Binder variants against a DUF1878 domain-containing protein from Bacillaceae

The target is a DUF1878 domain-containing protein from Bacillaceae; DUF stands for "domain of unknown function". The binder is a small helical protein of 69 residues. Every structure and every outcome on this page was computed, not measured, so real binding could turn out differently from what the models predict.

Target sequence: MDLVKEVTLLKYRFELMKRMIQSDEYPFFMFVIDHEFEEEQVNALLKVLFTFNDRLTDGKVSIFAQSDHLFSQFNLPLDVLYSSEEPDLNEFKRYITKIFYQEFKLEYLLLSLKKQHIFVNVCDYLLEQL

Starting binder sequence: MSVEEAIEEYAEKLASQSGMSPEQLEELKELMREMMESDEPVEPPPSISRQDYWKAVVFVQELKEAAAQ

Structure prediction before any mutation:
Amino acid sequence: MDLVKEVTLLKYRFELMKRMIQSDEYPFFMFVIDHEFEEEQVNALLKVLFTFNDRLTDGKVSIFAQSDHLFSQFNLPLDVLYSSEEPDLNEFKRYITKIFYQEFKLEYLLLSLKKQHIFVNVCDYLLEQL
Amino acid sequence: MSVEEAIEEYAEKLASQSGMSPEQLEELKELMREMMESDEPVEPPPSISRQDYWKAVVFVQELKEAAAQ
Repeated sequence: MDLVKEVTLLKYRFELMKRMIQSDEYPFFMFVIDHEFEEEQVNALLKVLFTFNDRLTDGKVSIFAQSDHLFSQFNLPLDVLYSSEEPDLNEFKRYITKIFYQEFKLEYLLLSLKKQHIFVNVCDYLLEQL
Repeated sequence: MSVEEAIEEYAEKLASQSGMSPEQLEELKELMREMMESDEPVEPPPSISRQDYWKAVVFVQELKEAAAQ
């Protein structure tokens, strides 16, 4: 088995599938693909948005959604993340810097999430502060 | 607290915030139970908004991770 040939074939088939997808329905997934986000980075991003949504709507984060994974994987400050304090753009930017090494414009990330209906209220809240 | 109790509690909170009918609430609970049992993405039912679907996706993901510890 030639590992290089297998990876090359897989990349070719992936590019064909990408061309078959109508990206205007899945702009966040296309953003993830285009910027080569890793699964754990996407999971961390979505968990941060989830906690921001809870803090903005309930003033607290659900006890069932306060795992240690964000600290162990990305060194996020859980005492701040899971606090009852109102989140803001500066806090979000600090988490983004810890989660991602890829280069992208934060506005475009937030617009891609919003267009795919992922935590729209949080995305709008953050976009207004840009 | 059990996985089922966590699903019931979160689904009821989400239903209250979104003004769901009793039928929509039961569909949301069944969706979350199906998500817990599946390693594959579960299709959103048409009665559940895309925003509520994504909240359920992330909550269930947190539950799966907690159960694996």

The site on the target is mostly helical, with a loop at one edge. Its greasy part includes F29, L46, F50, F64 and A65. Charge is supplied by K47 on one side and by D54 and D58 on another, while the stretch from Q116 to V120 offers both side chains and exposed backbone. The starting binder covered this surface with its first residue, one face of helix 1 and most of helix 3. Each variant below was built on the template, meaning the best design so far, and a swap was carried forward only if the variant was predicted to beat it.

Variant 1. M1->P changed the first residue of the binder, in the loop before helix 1. Predicted affinity was essentially unchanged, and the template stayed as it was. M1 had rested against the target's F64, and P1 did the same. Both side chains are nonpolar, which may be why the exchange mattered so little.

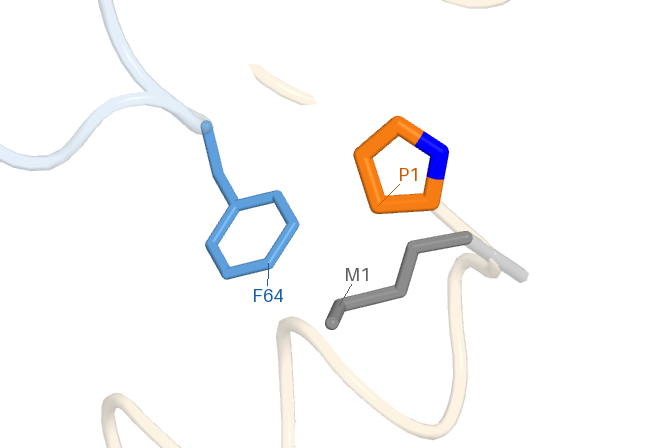
Close-up of M1->P beside target F64, with the old side chain in gray, the new one in orange and the target in blue. These views use one predicted model apiece and draw its polar contacts as dashes; the text follows the consensus of the predictions, so the two can differ.

Variant 2. Q61->E was made in helix 3, near the target's N43. It came out level with the template by the score and was not carried forward. Q61 had hydrogen-bonded to N43, whereas E61 held no lasting contact with the target. The hydrogen bond was probably worth little in the model, since losing it cost nothing noticeable.

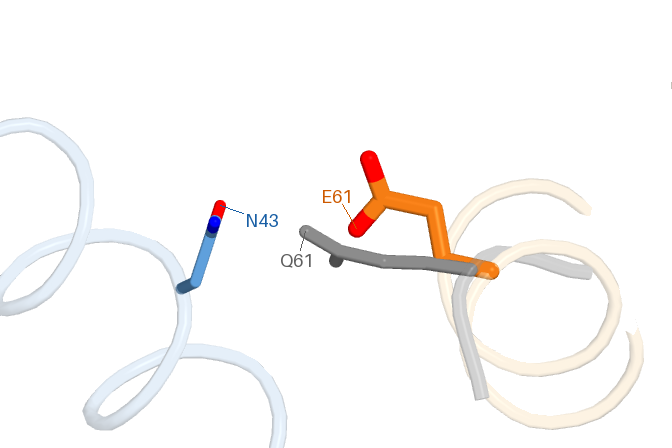
Close-up of Q61->E near target N43.

Variant 3. This variant combined E9->V in helix 1 with R50->F, L63->F and E65->Q in helix 3. It was expected to be a much weaker binder, and the template was kept. In the template, E9 only grazed target F64, R50 hydrogen-bonded to H117, L63 lay against F64, and E65 formed a salt bridge with K47. The model gave no reliable placement for the variant, so its new contacts cannot be read. E65->Q did remove the charge that had paired with K47, but the swaps came together and the blame cannot be divided.

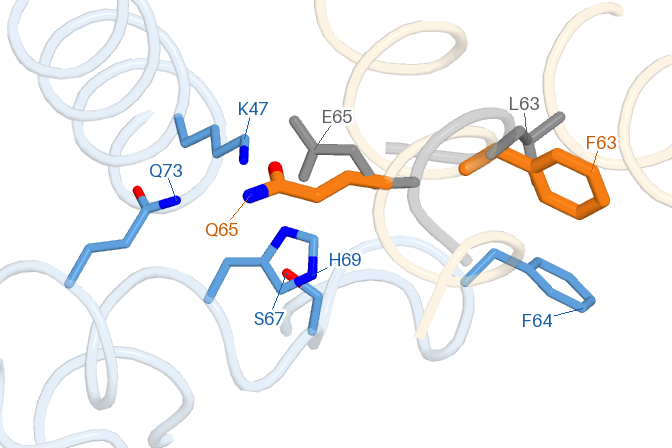
E65->Q and L63->F near target K47 and F64, with the variant laid onto the earlier design's pose.

Variant 4. Q51->I was a single swap in helix 3, where the binder meets the target's H117 to V120 stretch. The modelled interaction became far weaker, and Q51 was retained. Q51 had touched H117 and V120, and its side chain had hydrogen-bonded to the backbone of V120. No trustworthy pose came back for I51. Isoleucine's side chain cannot form hydrogen bonds, so the loss of that link is a likely cause.

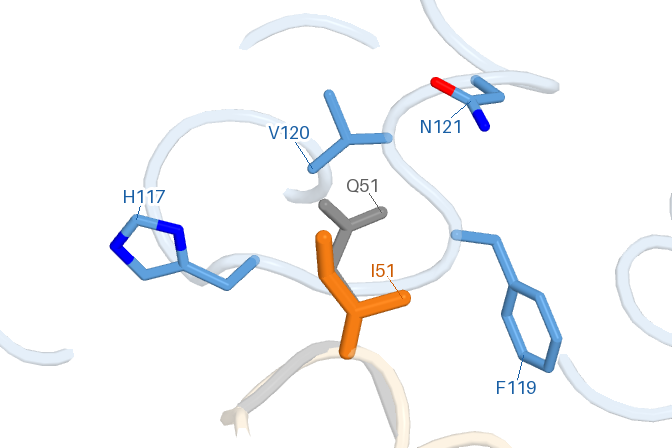
Q51->I near target H117 and V120, with the variant laid onto the earlier design's pose.

Variant 5. R50->L sat next door in helix 3, facing target H117. It was computed to be neither favorable nor unfavorable, and R50 stayed in the template. R50 had both hydrogen-bonded to H117 and lain against it; L50 kept only the second of these. The hydrogen bond may have added little beyond the contact itself.

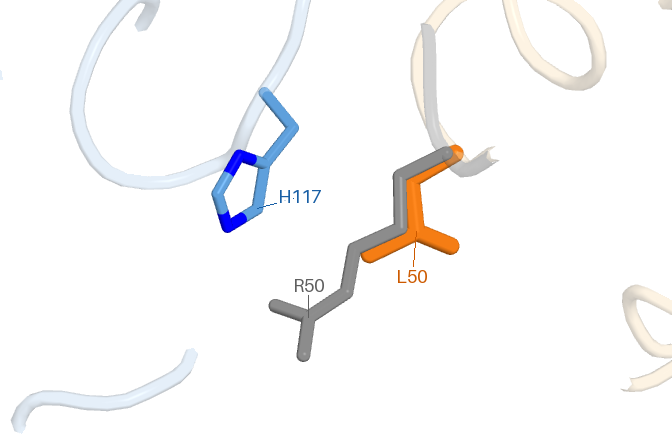
Close-up of R50->L against target H117.

Variant 6. M1->F at the start of the chain was joined by V58->L, E62->V and L63->T in helix 3. The set was inferior by the score, so none of it was kept. F1 still met target F64, and L58 touched the same residues as V58 had: L46, K47, F50 and F119. V62 stayed against K47 and A65 but lost E62's hydrogen bond to S67. T63 exchanged L63's contact with F64 for a hydrogen bond to that residue's backbone. Threonine is smaller and more polar than leucine, which may have suited this greasy spot less well, though the grouped swaps leave that unproven.

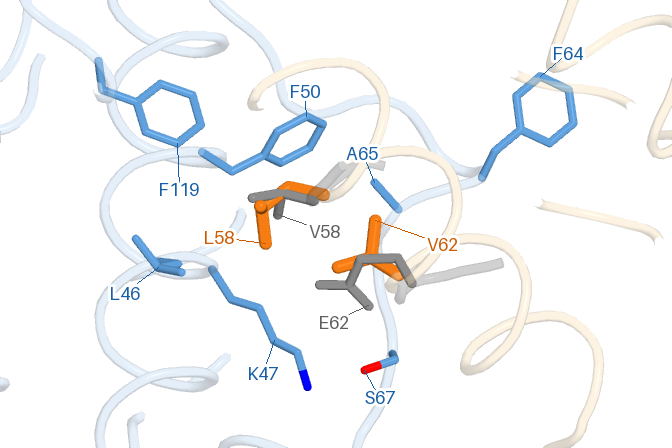
Close-up of V58->L and E62->V among target L46, K47, F50 and S67.

Variant 7. W54->Y replaced a large aromatic residue of helix 3 with a smaller one. The predicted affinity barely moved, and W54 remained in the template. W54 had lain against target F29 and I118. Y54 kept I118, let go of F29 and gained a hydrogen bond to Q116. The new polar contact may have made up for the lost aromatic one.

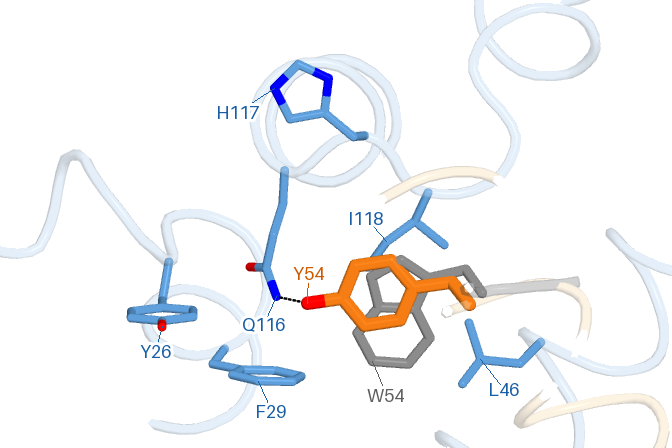
Close-up of W54->Y among target F29, Q116 and I118.

Variant 8. K13->H was made in helix 1, opposite the target's acidic pair, D54 and D58. Predicted affinity fell, and K13 was kept. K13 had formed salt bridges with both aspartates; H13 managed only a hydrogen bond to D58. Histidine is mostly uncharged at neutral pH, so weaker charge pairing is the probable reason. Elsewhere, the binder's Q51 lost its contact with H117.

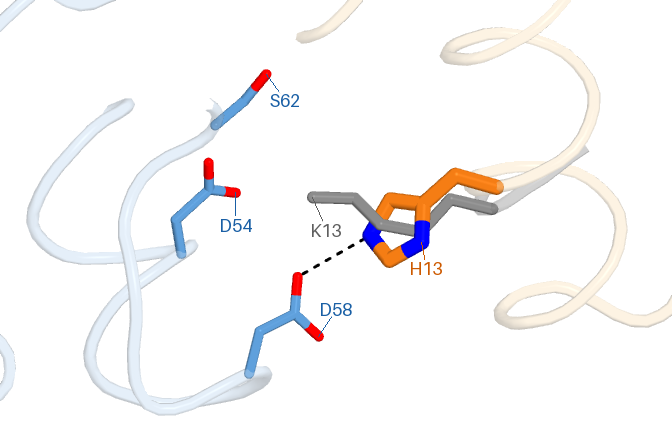
Close-up of K13->H facing target D54 and D58.

Variant 9. K55->M was a single swap in helix 3, beside target F119. It was expected to be a far weaker binder, and K55 was retained. Both the lysine and the methionine touched F119, so the contact at this position does not explain the drop. The whole pose moved, however. The binder's Q17 now reached F119, and Q51 formed hydrogen bonds to Q116, while K13 no longer lay against D58 and R50 lost H117 altogether.

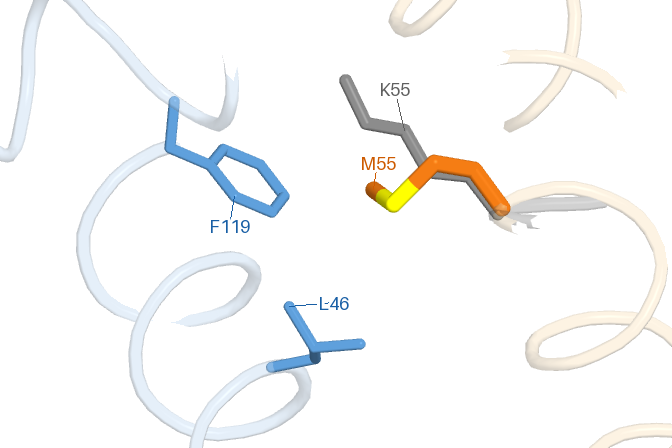
K55->M at target F119, with the old binder laid onto the new pose.

Variant 10. Q51->D returned to the helix 3 position beside H117 to V120. Predicted affinity rose, and the variant became the new template. Q51 had made a side-chain hydrogen bond to the backbone of V120. The side chain of D51 hydrogen-bonded to the backbone of both F119 and V120, and the residue's own backbone paired with that of H117. Aspartate's negative charge probably suits hydrogen bonding to this exposed stretch of backbone. Along with this, the binder's W54 gained contact with target L46, and Q61 lost its hydrogen bond to N43.

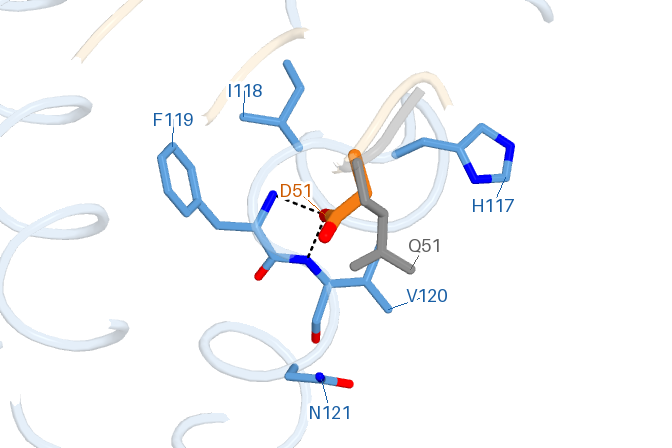
Close-up of Q51->D at target H117, F119 and V120.

Variant 11. On the new template, A6->G in helix 1 was combined with K55->M, Q61->N and E65->K in helix 3. The modelled interaction was much weaker, and the template held. G6 only grazed target F64, which A6 had rested against. M55 still touched F119, and N61 found no lasting partner. E65 had paired with K47 and hydrogen-bonded to H69; K65 did neither. Putting a lysine near the target's own lysine probably hurt, but K55->M had already scored far worse alone, so the fault cannot be assigned to one swap.

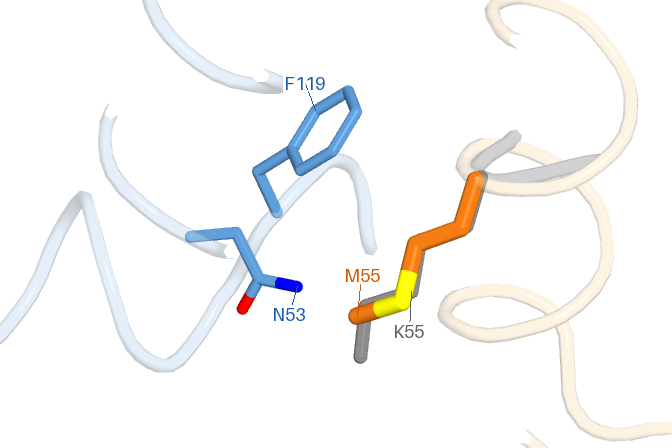
Close-up of K55->M near target F119 and N53.

Variant 12. M1->H changed the first residue again, this time to a polar ring. It was computed to be unfavorable, and M1 stayed. H1 still lay against target F64, as M1 had. Histidine is more polar than methionine and may fit less well beside phenylalanine. There were changes further away too: the binder's E62 exchanged its hydrogen bond with S67 for a salt bridge with K47, and W54 lost L46.

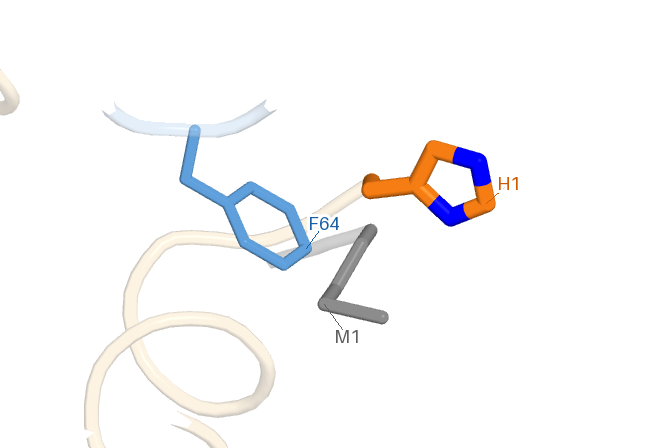
Close-up of M1->H beside target F64.

Variant 13. D51->R reversed the charge at the helix 3 position facing H117 to V120. The variant was expected to bind less well than the template, so D51 was kept. R51 still touched V120, but every hydrogen bond D51 had made to H117, F119 and V120 was gone. Losing those bonds is the likeliest reason for the fall. A regained hydrogen bond between the binder's Q61 and target N43 did not make up for it.

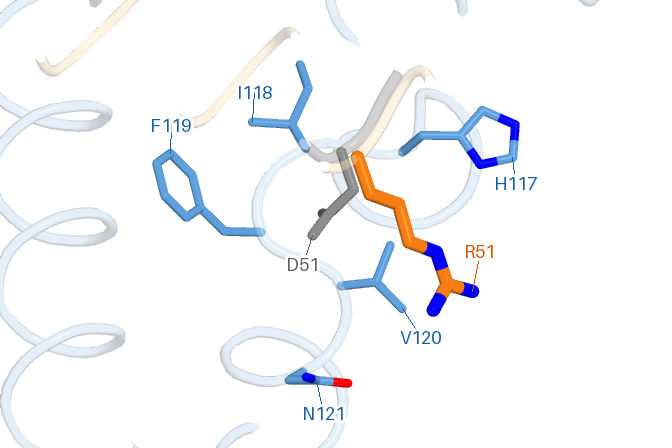
Close-up of D51->R at target H117, F119 and V120.

Variant 14. Four swaps in helix 3 were tried together: D51->F, K55->R, E62->M and L63->E. The result was far inferior by the score, and the template did not change. F51 lay against target F119 and N121 but made none of D51's hydrogen bonds. R55 kept K55's contact with F119, and M62 added F50 to K47 and A65 while losing the hydrogen bond to S67. E63 only brushed F64 and A65. A charged side chain in place of leucine beside F64 may have contributed, but no single swap can be held responsible.

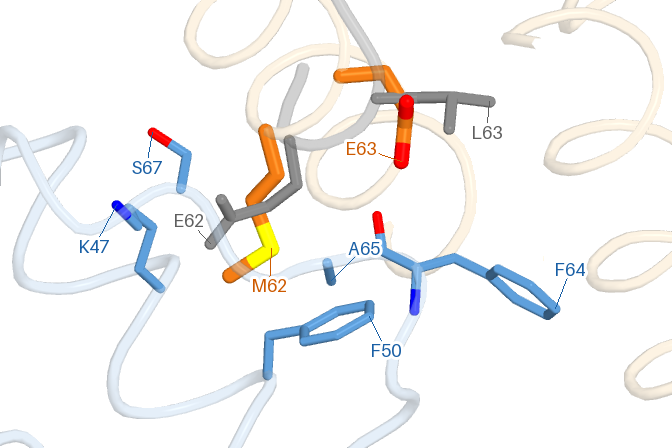
Close-up of E62->M and L63->E near target K47, F50, F64 and A65.

Variant 15. K13->R in helix 1 was combined with D51->R, Q61->E and E65->L in helix 3. Predicted affinity dropped sharply, and the template was kept. The variant had no dependable pose, so its contacts are unknown. In the template, K13 paired with target D54 and D58, D51 bonded to the H117 to V120 stretch, Q61 grazed N43 and K47, and E65 paired with K47. D51->R had already been unfavorable alone, and E65->L would also remove a charge partner for K47; the share of each is unclear.

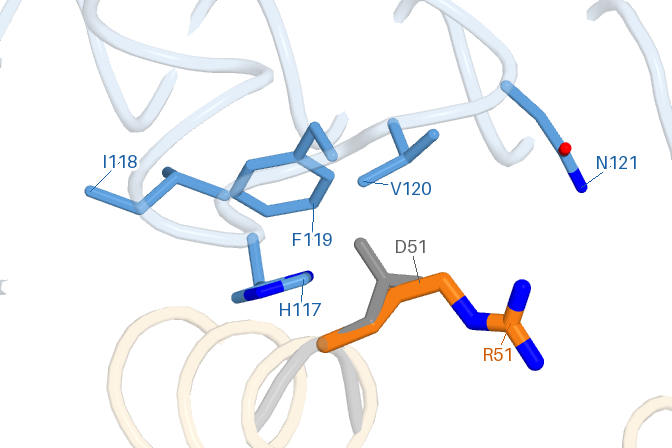
D51->R near target H117, F119 and V120, with the variant laid onto the earlier design's pose.

Variant 16. F59->L, Q61->K, E62->D and E65->D were all made in helix 3. Together they were predicted to weaken binding, and none was carried forward. L59 kept target F50 but lost F64, while K61 gained contact with N43. D62 formed a salt bridge with K47 in place of E62's hydrogen bond to S67. D65 lost the salt bridge to K47 and barely reached H69. Aspartate is shorter than glutamate, which may explain the loss at 65, though not necessarily the whole result.

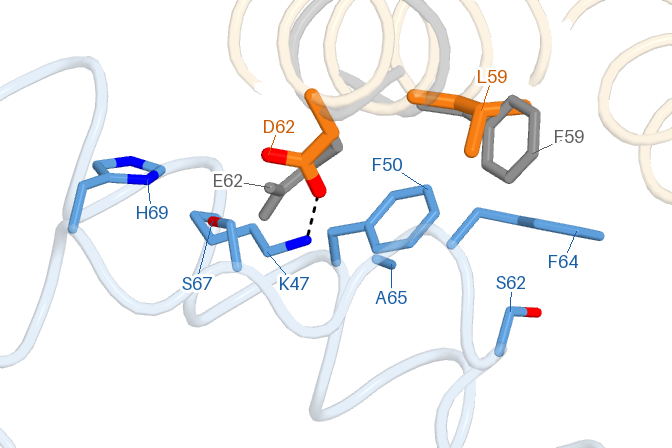
Close-up of F59->L and E62->D among target K47, F50, F64 and S67.

Variant 17. E23->G in helix 2 was combined with V58->T, Q61->L and E62->L in helix 3. This variant was superior by the score and became the new template. Position 23 touched nothing on the target before or after. T58 kept all of V58's neighbors: L46, K47, F50 and F119. L61 settled against N43 and K47, which Q61 had only grazed. L62 gave up the hydrogen bond to S67 but kept K47 and A65 and added F50. The extra nonpolar surface from the leucines is a plausible source of the gain, although the swaps were not tested apart.

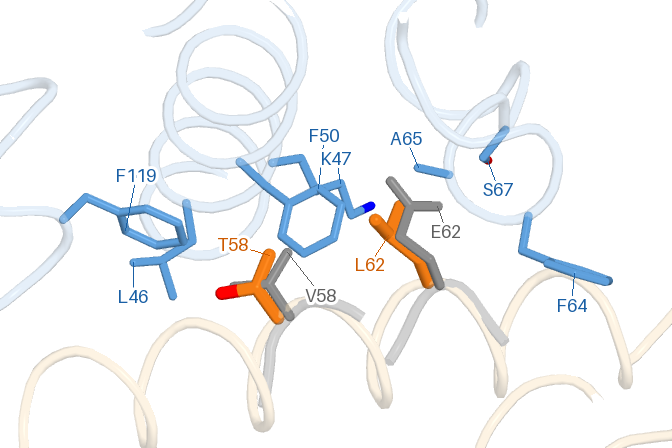
Close-up of V58->T and E62->L among target L46, K47, F50 and A65.

Variant 18. A6->P, E9->F and K13->Y in helix 1 were joined by L62->M in helix 3. The model expected a much weaker binder, and the template stood. In that template A6 rested against target F64, E9 grazed it, K13 paired with D54 and D58, and L62 covered K47, F50 and A65. The variant could not be placed with confidence. K13->Y removed the positive charge facing the aspartates, and proline often disturbs a helix, but the result cannot be pinned on either.

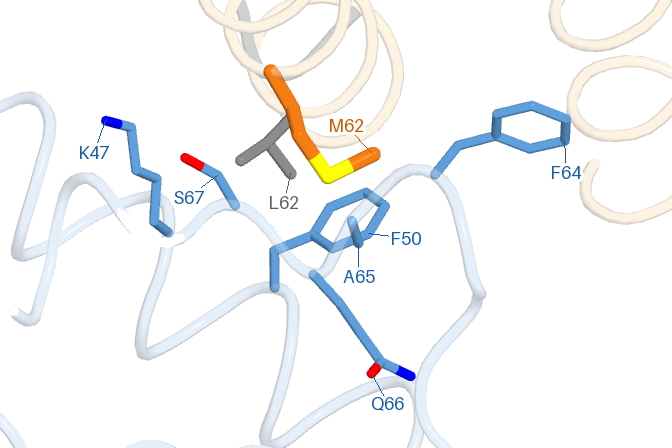
L62->M near target K47, F50 and A65, with the variant laid onto the earlier design's pose.

Variant 19. M1->P and Y10->N, at the start of the chain and in helix 1, were combined with R50->E and K55->V in helix 3. The modelled interaction was far weaker, and the template was unchanged. P1 still met target F64, but N10 only skimmed F50, where Y10 had lain. E50 kept contact with H117 without R50's hydrogen bond, and V55 touched F50 as well as F119. Replacing an aromatic ring with a small polar group beside F50 may have hurt, but the four swaps cannot be separated.

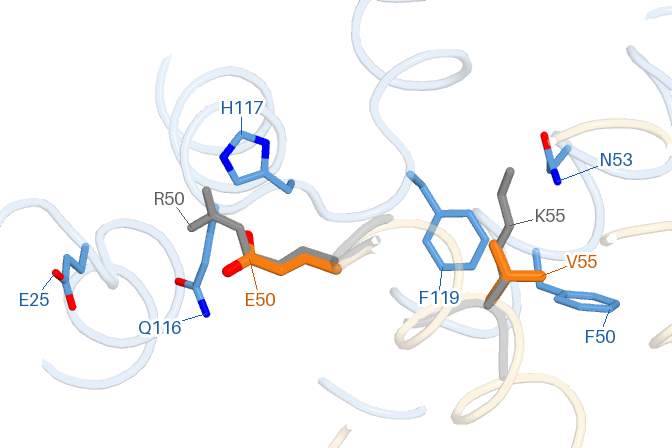
Close-up of R50->E and K55->V near target F50, H117 and F119.

The best design overall was therefore variant 17, which carries Q51->D together with E23->G, V58->T, Q61->L and E62->L. It was predicted to be a stronger binder than the start, and its modelled interface was confident.

Final binder sequence: MSVEEAIEEYAEKLASQSGMSPGQLEELKELMREMMESDEPVEPPPSISRDDYWKAVTFVLLLKEAAAQ

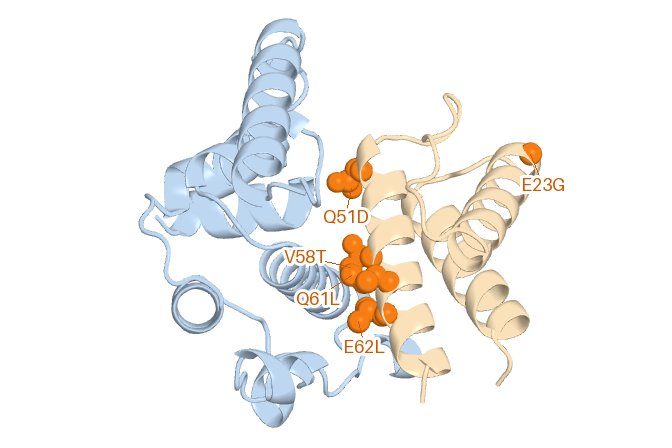
The whole final complex, with the target in pale blue, the binder in pale orange and the side chains that differ from the start shown as orange spheres.

What this target wants from a binder

The predictions favor a binder whose helix 3 carries most of the interface, with helix 1 and the first residue in support. The clearest lesson is at position 51, which faces the target's H117 to V120 stretch. Aspartate, able to hydrogen-bond to the backbone there, was favored over glutamine, while isoleucine and arginine each did worse alone. Phenylalanine also appeared in a poor combination.

Position 13 should keep a lysine for target D54 and D58, since histidine alone was predicted to be weaker. Position 65 appears to want a glutamate, long enough to pair with K47, though its replacements were only tried in groups. Lysine is the safe choice at 55: methionine alone was strongly unfavorable, for reasons the local contact does not show.

Around target K47, F50 and A65, leucines at 61 and 62 were part of the best design, but their separate worth is unknown. Keeping leucine at 63 and aromatic residues at 10 and 59 is reasonable on similar, grouped evidence. Position 1 accepted proline in place of methionine beside F64, but not histidine. Positions 50 and 54 were more forgiving, as R50->L and W54->Y changed little. What to avoid, on these predictions, is giving up the hydrogen bonds at 51 or the positive charge at 13.